Biochemist: How does a binder grip a helical surface where carboxylates are interspersed with small hydrophobic patches, and covering a charge means stripping away its water? That is the problem on this hemerythrin-like domain-containing protein from Geobacteraceae.

The target sequence is: MPIVTWDGSLAVGHEMIDQHHEHLVELLNKTYDEFCDRKSKQNLEAVLDELIDYATYHFAQEELLMEKVAFPAAEEHLAEHAYFITRIGEIQKEFLAGTSAISLEIITFLKNWLVRHISQKDLELGAYATAHEGRPVVIDLN

The starting minibinder, 63 residues long, is: NKRKAARAIAREMREAINEAFERLEKAAREEGDDDEEELFEKKVFLYKYFSRKFSERLQAVLQ

Computed backbone of the complex, before any changes:
């Protein structure tokens, strides 16, 4: 069974963001499935790398969107992304050093962080961007 | 293809950020600085810098 089921409760209402989130959930479930199937260390590292590469891409796309729409909470949102990258970097360093392996605790951290971030921070962004995307920037020249 | 190029750029972004974080952590250890909140604030600044630089490349590839 998947560790996260993608459904409308996770949708934030923005087409690009929701497409990215659905793929992130797919990669998270793949990581969990390979863990449960006792795949090799190399296989688990590869699927984790794929997840984190996609998360990094997704964060960069959200940050461009936040700039485009002048999202008021952009700095707070950026700090969420930086926190994730920081924690994942620490975890992957331990795996590369051979001092730990992918564990259910790490997969649970990834799930909980992603679901919370999607449900709270990305929901705010998705609603704001949907209301403001495509509007011209009004420059006050007076 | 565009998706493969975009993943490669995202990997480069992640690697650059991690390398910058490691240098920052090393400097803090060598100075005996244990203020973790200040260290994280510096990490957010570095993240923002690299994310902006790589996001422009991502946009160019995806167009």
């Amino acid at each position: 069974m998947p560790i996260v089921t993608w459904d409308g409760s996770l949708a934030v209402g923005h087409e690009m963001i929701d497409q990215h989130h659905e793929h992130l959930v797919e990669l998270l479930n793949k990581t969990y499935d390979e863990f449960c199937d006792r795949k090799s260390k190399q296989n688990l590292e590869a699927v984790l790398d794929e997840l984190i590469d996609y998360a990094t891409y997704h964060f960069a796309q959200e940050e461009l969107l936040m700039e485009k729409v002048a999202f008021p909470a952009a700095e707070e949102h950026l700090a969420e992304h930086a926190y994730f990258i920081t924690r994942i970097g620490e975890i992957q360093k331990e795996f590369l050093a051979g001092t730990s392996a992918i564990s259910l605790e790490i997969i649970t951290f990834l799930k909980n962080w992603l679901v919370r971030h999607i449900s709270q921070k990305d929901l705010e962004l998705g609603a704001y961007a949907t209301a403001h995307e495509g509007r011209p920037v009004v420059i006050d020249l007076n | 293809n565009k998706r493969k190029a975009a993943r490669a750029i995202a990997r480069e972004m992640r690697e650059a950020i991690n390398e910058a974080f490691e240098r920052l952590e090393k400097a803090a250890r060598e100075e005996g600085d244990d203020d973790e909140e200040e260290l994280f604030e510096k990490k957010v600044f570095l993240y923002k810098y690299f994310s902006r630089k790589f996001s422009e490349r991502l946009q160019a590839v995806l167009q």

Structural biologist: Two binder helices face that surface. All the structures and binding outcomes here are computed predictions, not measurements.

Biochemist: Call the best binder so far the baseline, with each mutant made from it. Would Y47->L help or hurt the interaction?

Structural biologist: Hurt, and badly, in the prediction. Y47, on the binder's second helix, hydrogen-bonds to target E63 and lies against L78, H81, A82 and I85. Leucine loses E63 and L78, probably because it lacks both the ring's reach and the hydroxyl.

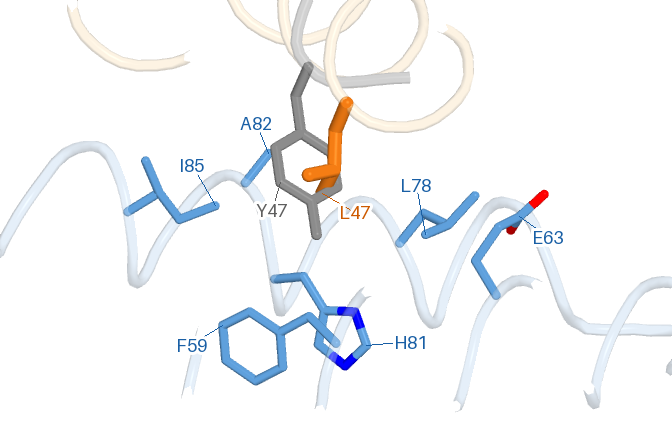
Y47->L beside target E63, L78, H81, A82 and I85, with the old side chain gray, the new one orange and target residues blue. The close-ups each come from a single predicted structure, whose polar contacts are dashed; the text counts only contacts that most of the models share.

Biochemist: Does F21->L together with S55->F favour or disfavour binding?

Structural biologist: It disfavours predicted binding. On the binder's first helix, L21 touches target T86 as phenylalanine does. On the second, F55 keeps serine's contact with target L64 and adds E67. A smaller side chain at 21 or a greasy ring beside a carboxylate could be costly, but the edits can't be separated.

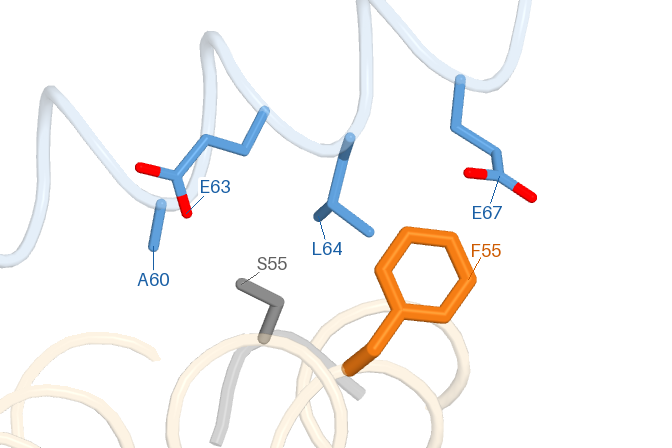
S55->F near target L64 and E67.

Biochemist: Is Q59->L enhancing, neutral or detrimental for affinity?

Structural biologist: Neutral, as modelled, so the baseline stays. Binder Q59 rests against target L64, while leucine finds no lasting partner. That contact seems to contribute little.

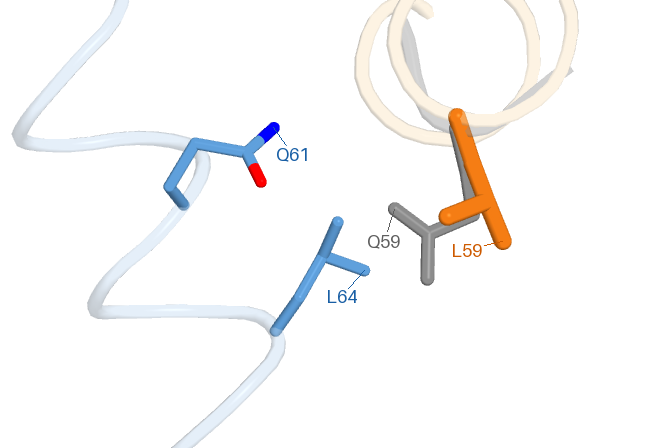
Q59->L near target Q61 and L64.

Biochemist: Does a mutant with V44->I and Y47->K bind less or more avidly than the baseline?

Structural biologist: Far less avidly, by prediction. Binder position 44 keeps target A79 and trades A82 for L78. K47 forms a salt bridge with target E63 but gives up H81, A82 and I85. A charge pair may be poor compensation for the ring's packing, though either edit could contribute.

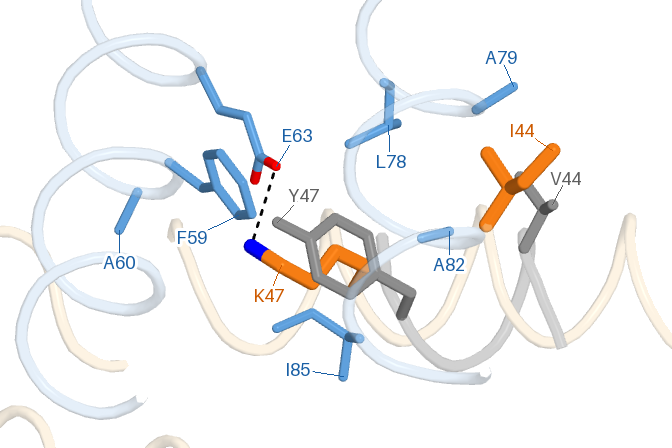
Y47->K and V44->I among target E63, L78, A79 and A82.

Biochemist: What's the effect of E22->D?

Structural biologist: Positive, in the prediction. E22, on the binder's first helix, has no stable partner, whereas aspartate forms a salt bridge with target K93. The charge is unchanged, so the shorter side chain presumably places it better. Binder K43 loses its contact with target T86, but this mutant becomes the baseline.

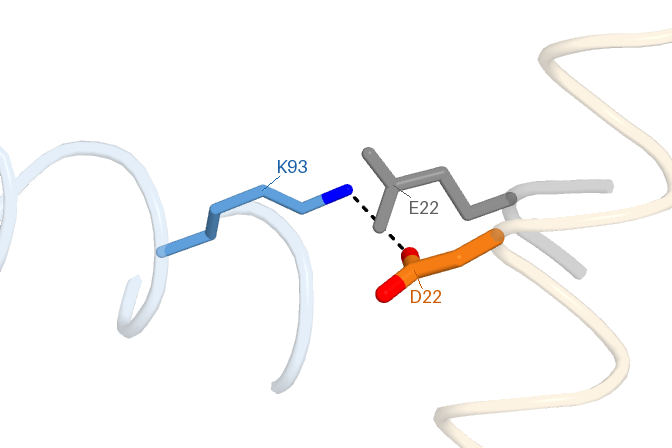
E22->D beside target K93.

Biochemist: With D22 in place, would R7->Y help or hurt?

Structural biologist: It's predicted to hurt a great deal. In this baseline R7, early in the binder's first helix, pairs with target E50 and D53 and leans on Y57. Tyrosine meets target Y54 and Y57, but aromatic contact apparently can't replace those salt bridges.

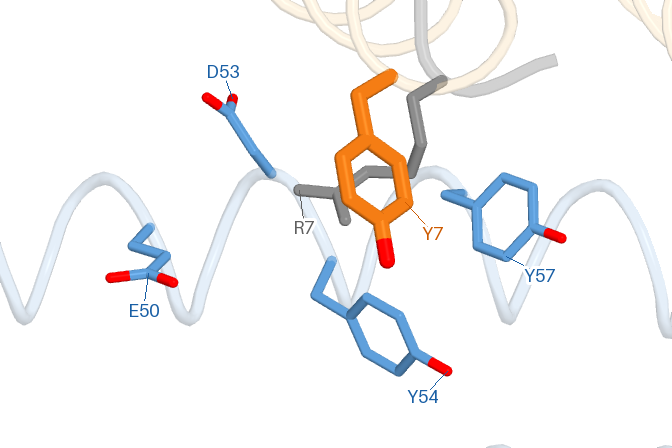
R7->Y near target E50, D53, Y54 and Y57.

Biochemist: And does R7->W favour or disfavour binding?

Structural biologist: It disfavours modelled binding, though less than tyrosine does. Tryptophan spreads over target D53, Y54 and Y57 without arginine's ionic pairing. Covering this acidic patch seems less useful than complementing its charge.

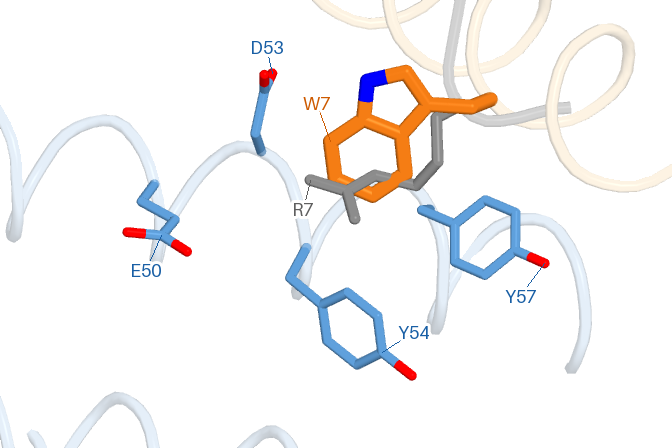
R7->W near target E50, D53, Y54 and Y57.

Biochemist: How would you classify the effect of F40->L on affinity?

Structural biologist: Strongly detrimental, as computed. F40, on the binder's second helix, sits against target Y83, and leucine holds no contact there. The salt bridge between binder K43 and target E90 also goes. The larger, flat ring is probably needed to reach the tyrosine.

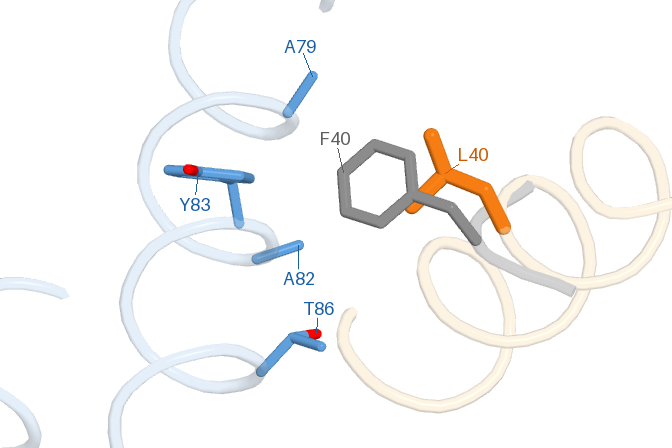
F40->L near target A79, A82, Y83 and T86.

Biochemist: Does the M13->W mutant bind less or more avidly?

Structural biologist: Much less avidly, the prediction says. Binder M13 touches target A60, while tryptophan reaches T56 and I85 instead. Meanwhile binder R7 and A10 lose target Y57, and binder E25 loses its salt bridge to target K93. I infer that the bulky indole disturbs how the first helix sits.

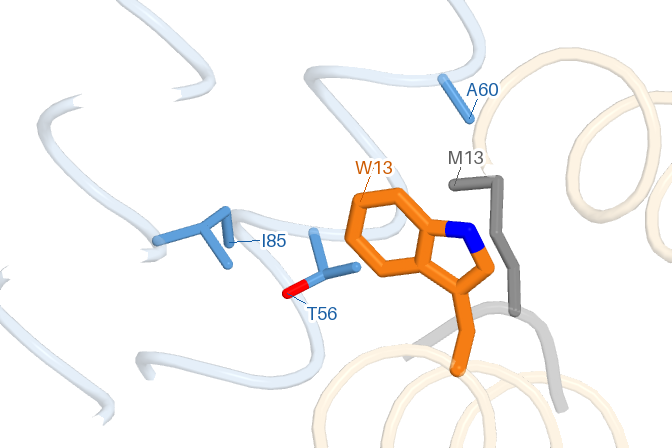
M13->W among target T56, A60 and I85.

Biochemist: What's the effect of F21->P, briefly?

Structural biologist: Very negative for predicted binding. Binder F21 contacts target T86 and proline doesn't, and binder E25 again parts from target K93. Proline lacks the backbone amide hydrogen that a helix uses, so local distortion is plausible.

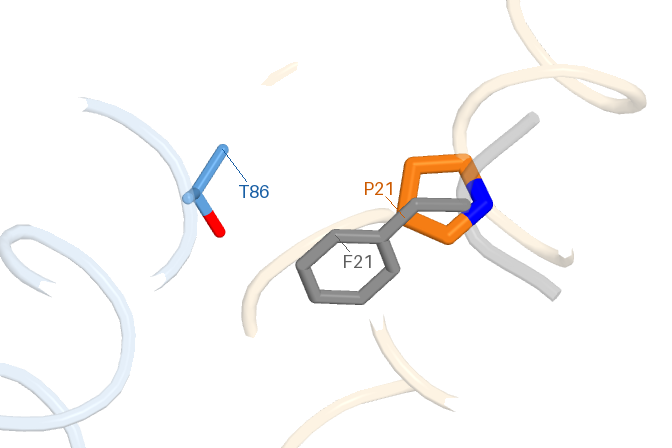
F21->P beside target T86.

Biochemist: Would K43->F help or hurt?

Structural biologist: Hurt, as modelled. This second-helix position exchanges a salt bridge with target E90 for contact with A82 and T86, and binder E25 loses target K93. The added packing apparently doesn't repay the combined losses.

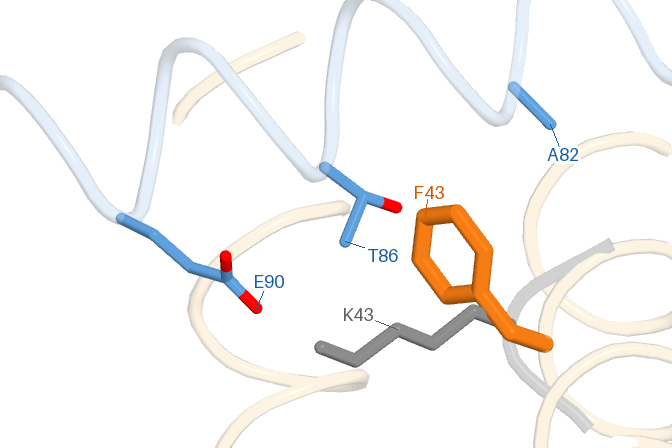
K43->F near target A82, T86 and E90.

Biochemist: Does L58->K favour or disfavour binding?

Structural biologist: It strongly disfavours binding in the prediction. L58, late in the binder's second helix, nestles against target A60, Q61 and L64. Lysine keeps A60 and L64 and even gains a salt bridge to target E63. Desolvating a charge on this largely nonpolar patch may cost more than the pairing returns.

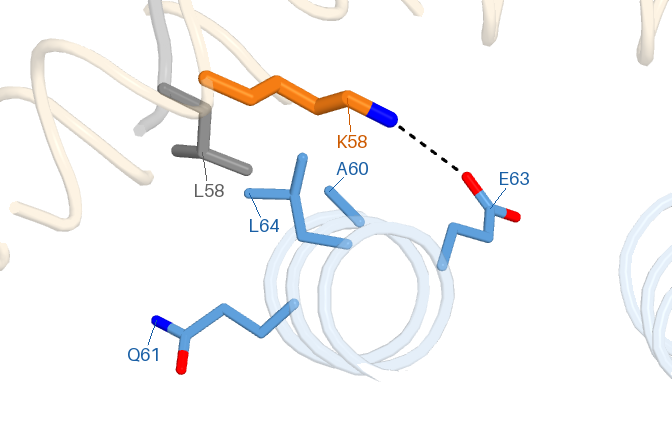
L58->K among target A60, Q61, E63 and L64.

Biochemist: Classify R14->N combined with L58->I: enhancing, neutral or detrimental?

Structural biologist: Highly detrimental to computed affinity. R14, on the binder's first helix, forms salt bridges with target D49 and D53, hydrogen-bonds to Q92 and the D49 backbone, and lies along I52 and T56. Asparagine only grazes the surface. Binder I58, branched closer to the backbone, leaves leucine's patch for target Y57. Both sites change, so I can't blame either alone.

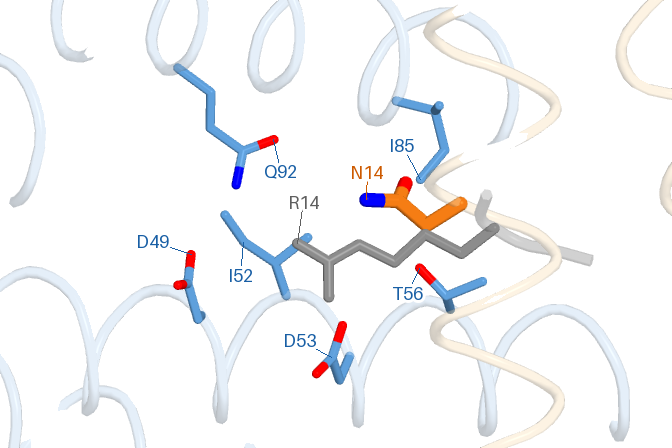
R14->N near target D49, I52, D53, T56 and Q92.

Biochemist: Does the R7->E mutant bind less or more avidly than the baseline?

Structural biologist: Less avidly, by prediction. Glutamate keeps the contact with target Y57 but can't pair with E50 or D53, which again suggests a preference for positive charge. The contacts don't explain why reversing the charge costs less than tyrosine does.

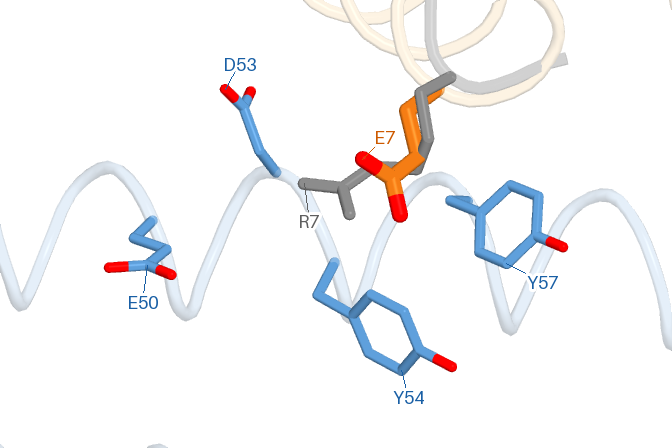
R7->E near target E50, D53 and Y57.

Biochemist: What does L58->N do to binding?

Structural biologist: Negative, as computed. Asparagine touches target Y57 in place of A60, Q61 and L64, and binder L62 loses target Q61. As with lysine, a polar group seems a poor match for leucine's patch.

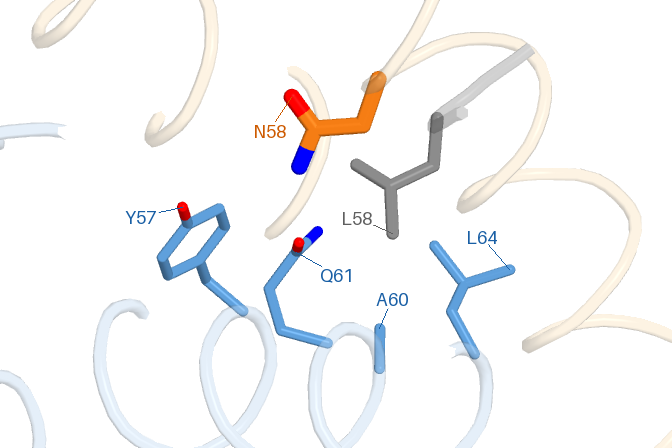
L58->N near target Y57, A60, Q61 and L64.

Biochemist: Would R7->P help or hurt?

Structural biologist: It's expected to hurt severely. Proline retains none of arginine's contacts with target E50, D53 and Y57, and it may also strain the binder's first helix.

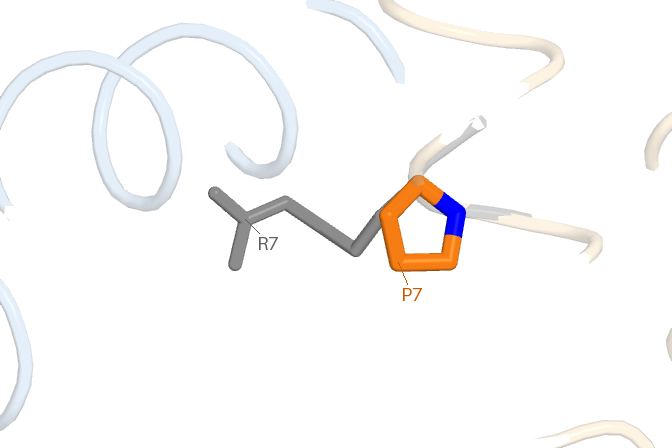
R7->P with the old binder laid onto the new pose and no target residue close enough to be drawn.

Biochemist: Does R14->L together with F21->Y favour or disfavour binding?

Structural biologist: It favours predicted binding, and both edits enter the baseline. Binder L14 gives up arginine's polar network and settles against target I85, while binder Y21 keeps a ring on target T86. Binder A10 gains target T56, and binder K43 loses target E90. Leucine may offer hydrophobic contact that asparagine can't, at a lower desolvation cost than arginine. The tyrosine could equally be responsible, since neither edit appears alone.

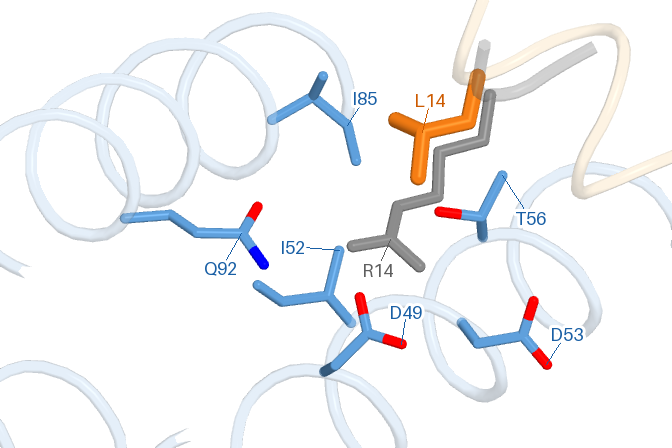
R14->L near target D49, D53, T56 and I85.

Biochemist: Which design comes out best overall?

Structural biologist: The one carrying R14->L, F21->Y and E22->D. It is predicted to bind better than the start, with a confidently modelled interface.

Its sequence is: NKRKAARAIAREMLEAINEAYDRLEKAAREEGDDDEEELFEKKVFLYKYFSRKFSERLQAVLQ

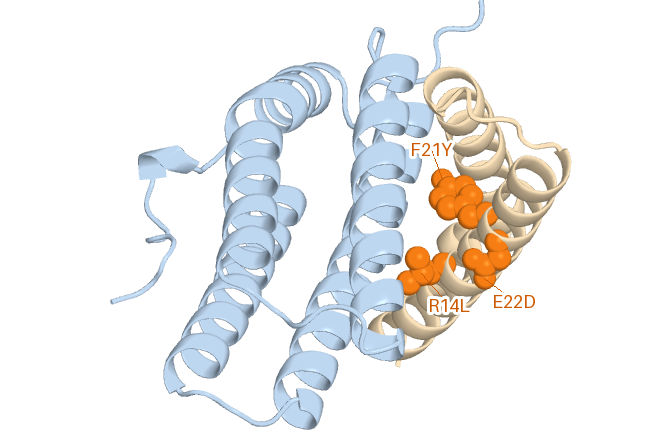
The final complex, with the target pale blue, the binder pale orange and the side chains from R14->L, F21->Y and E22->D as orange spheres.

Biochemist: So what does this target want from a binder?

Structural biologist: The predictions favour fitted nonpolar contacts flanked by complementary charges. On the binder's second helix, that means F40 against target Y83, leucine at 58 against target A60 and L64, and tyrosine at 47, whose ring covers target L78, H81, A82 and I85 while it hydrogen-bonds to E63. On the first helix, they favour arginine at 7 for target D53, aspartate at 22 for target K93, and L14 with Y21, as a pair, against target I85 and T86.

They disfavour proline at binder positions 7 and 21, aromatic or acidic replacements at 7, tryptophan at 13, phenylalanine at 43, leucine in place of the rings at 40 and 47, and polar side chains at 58. A salt bridge has to be judged in its setting: some mutants gain one and are predicted to bind far worse, while the best design does without those of binder R14.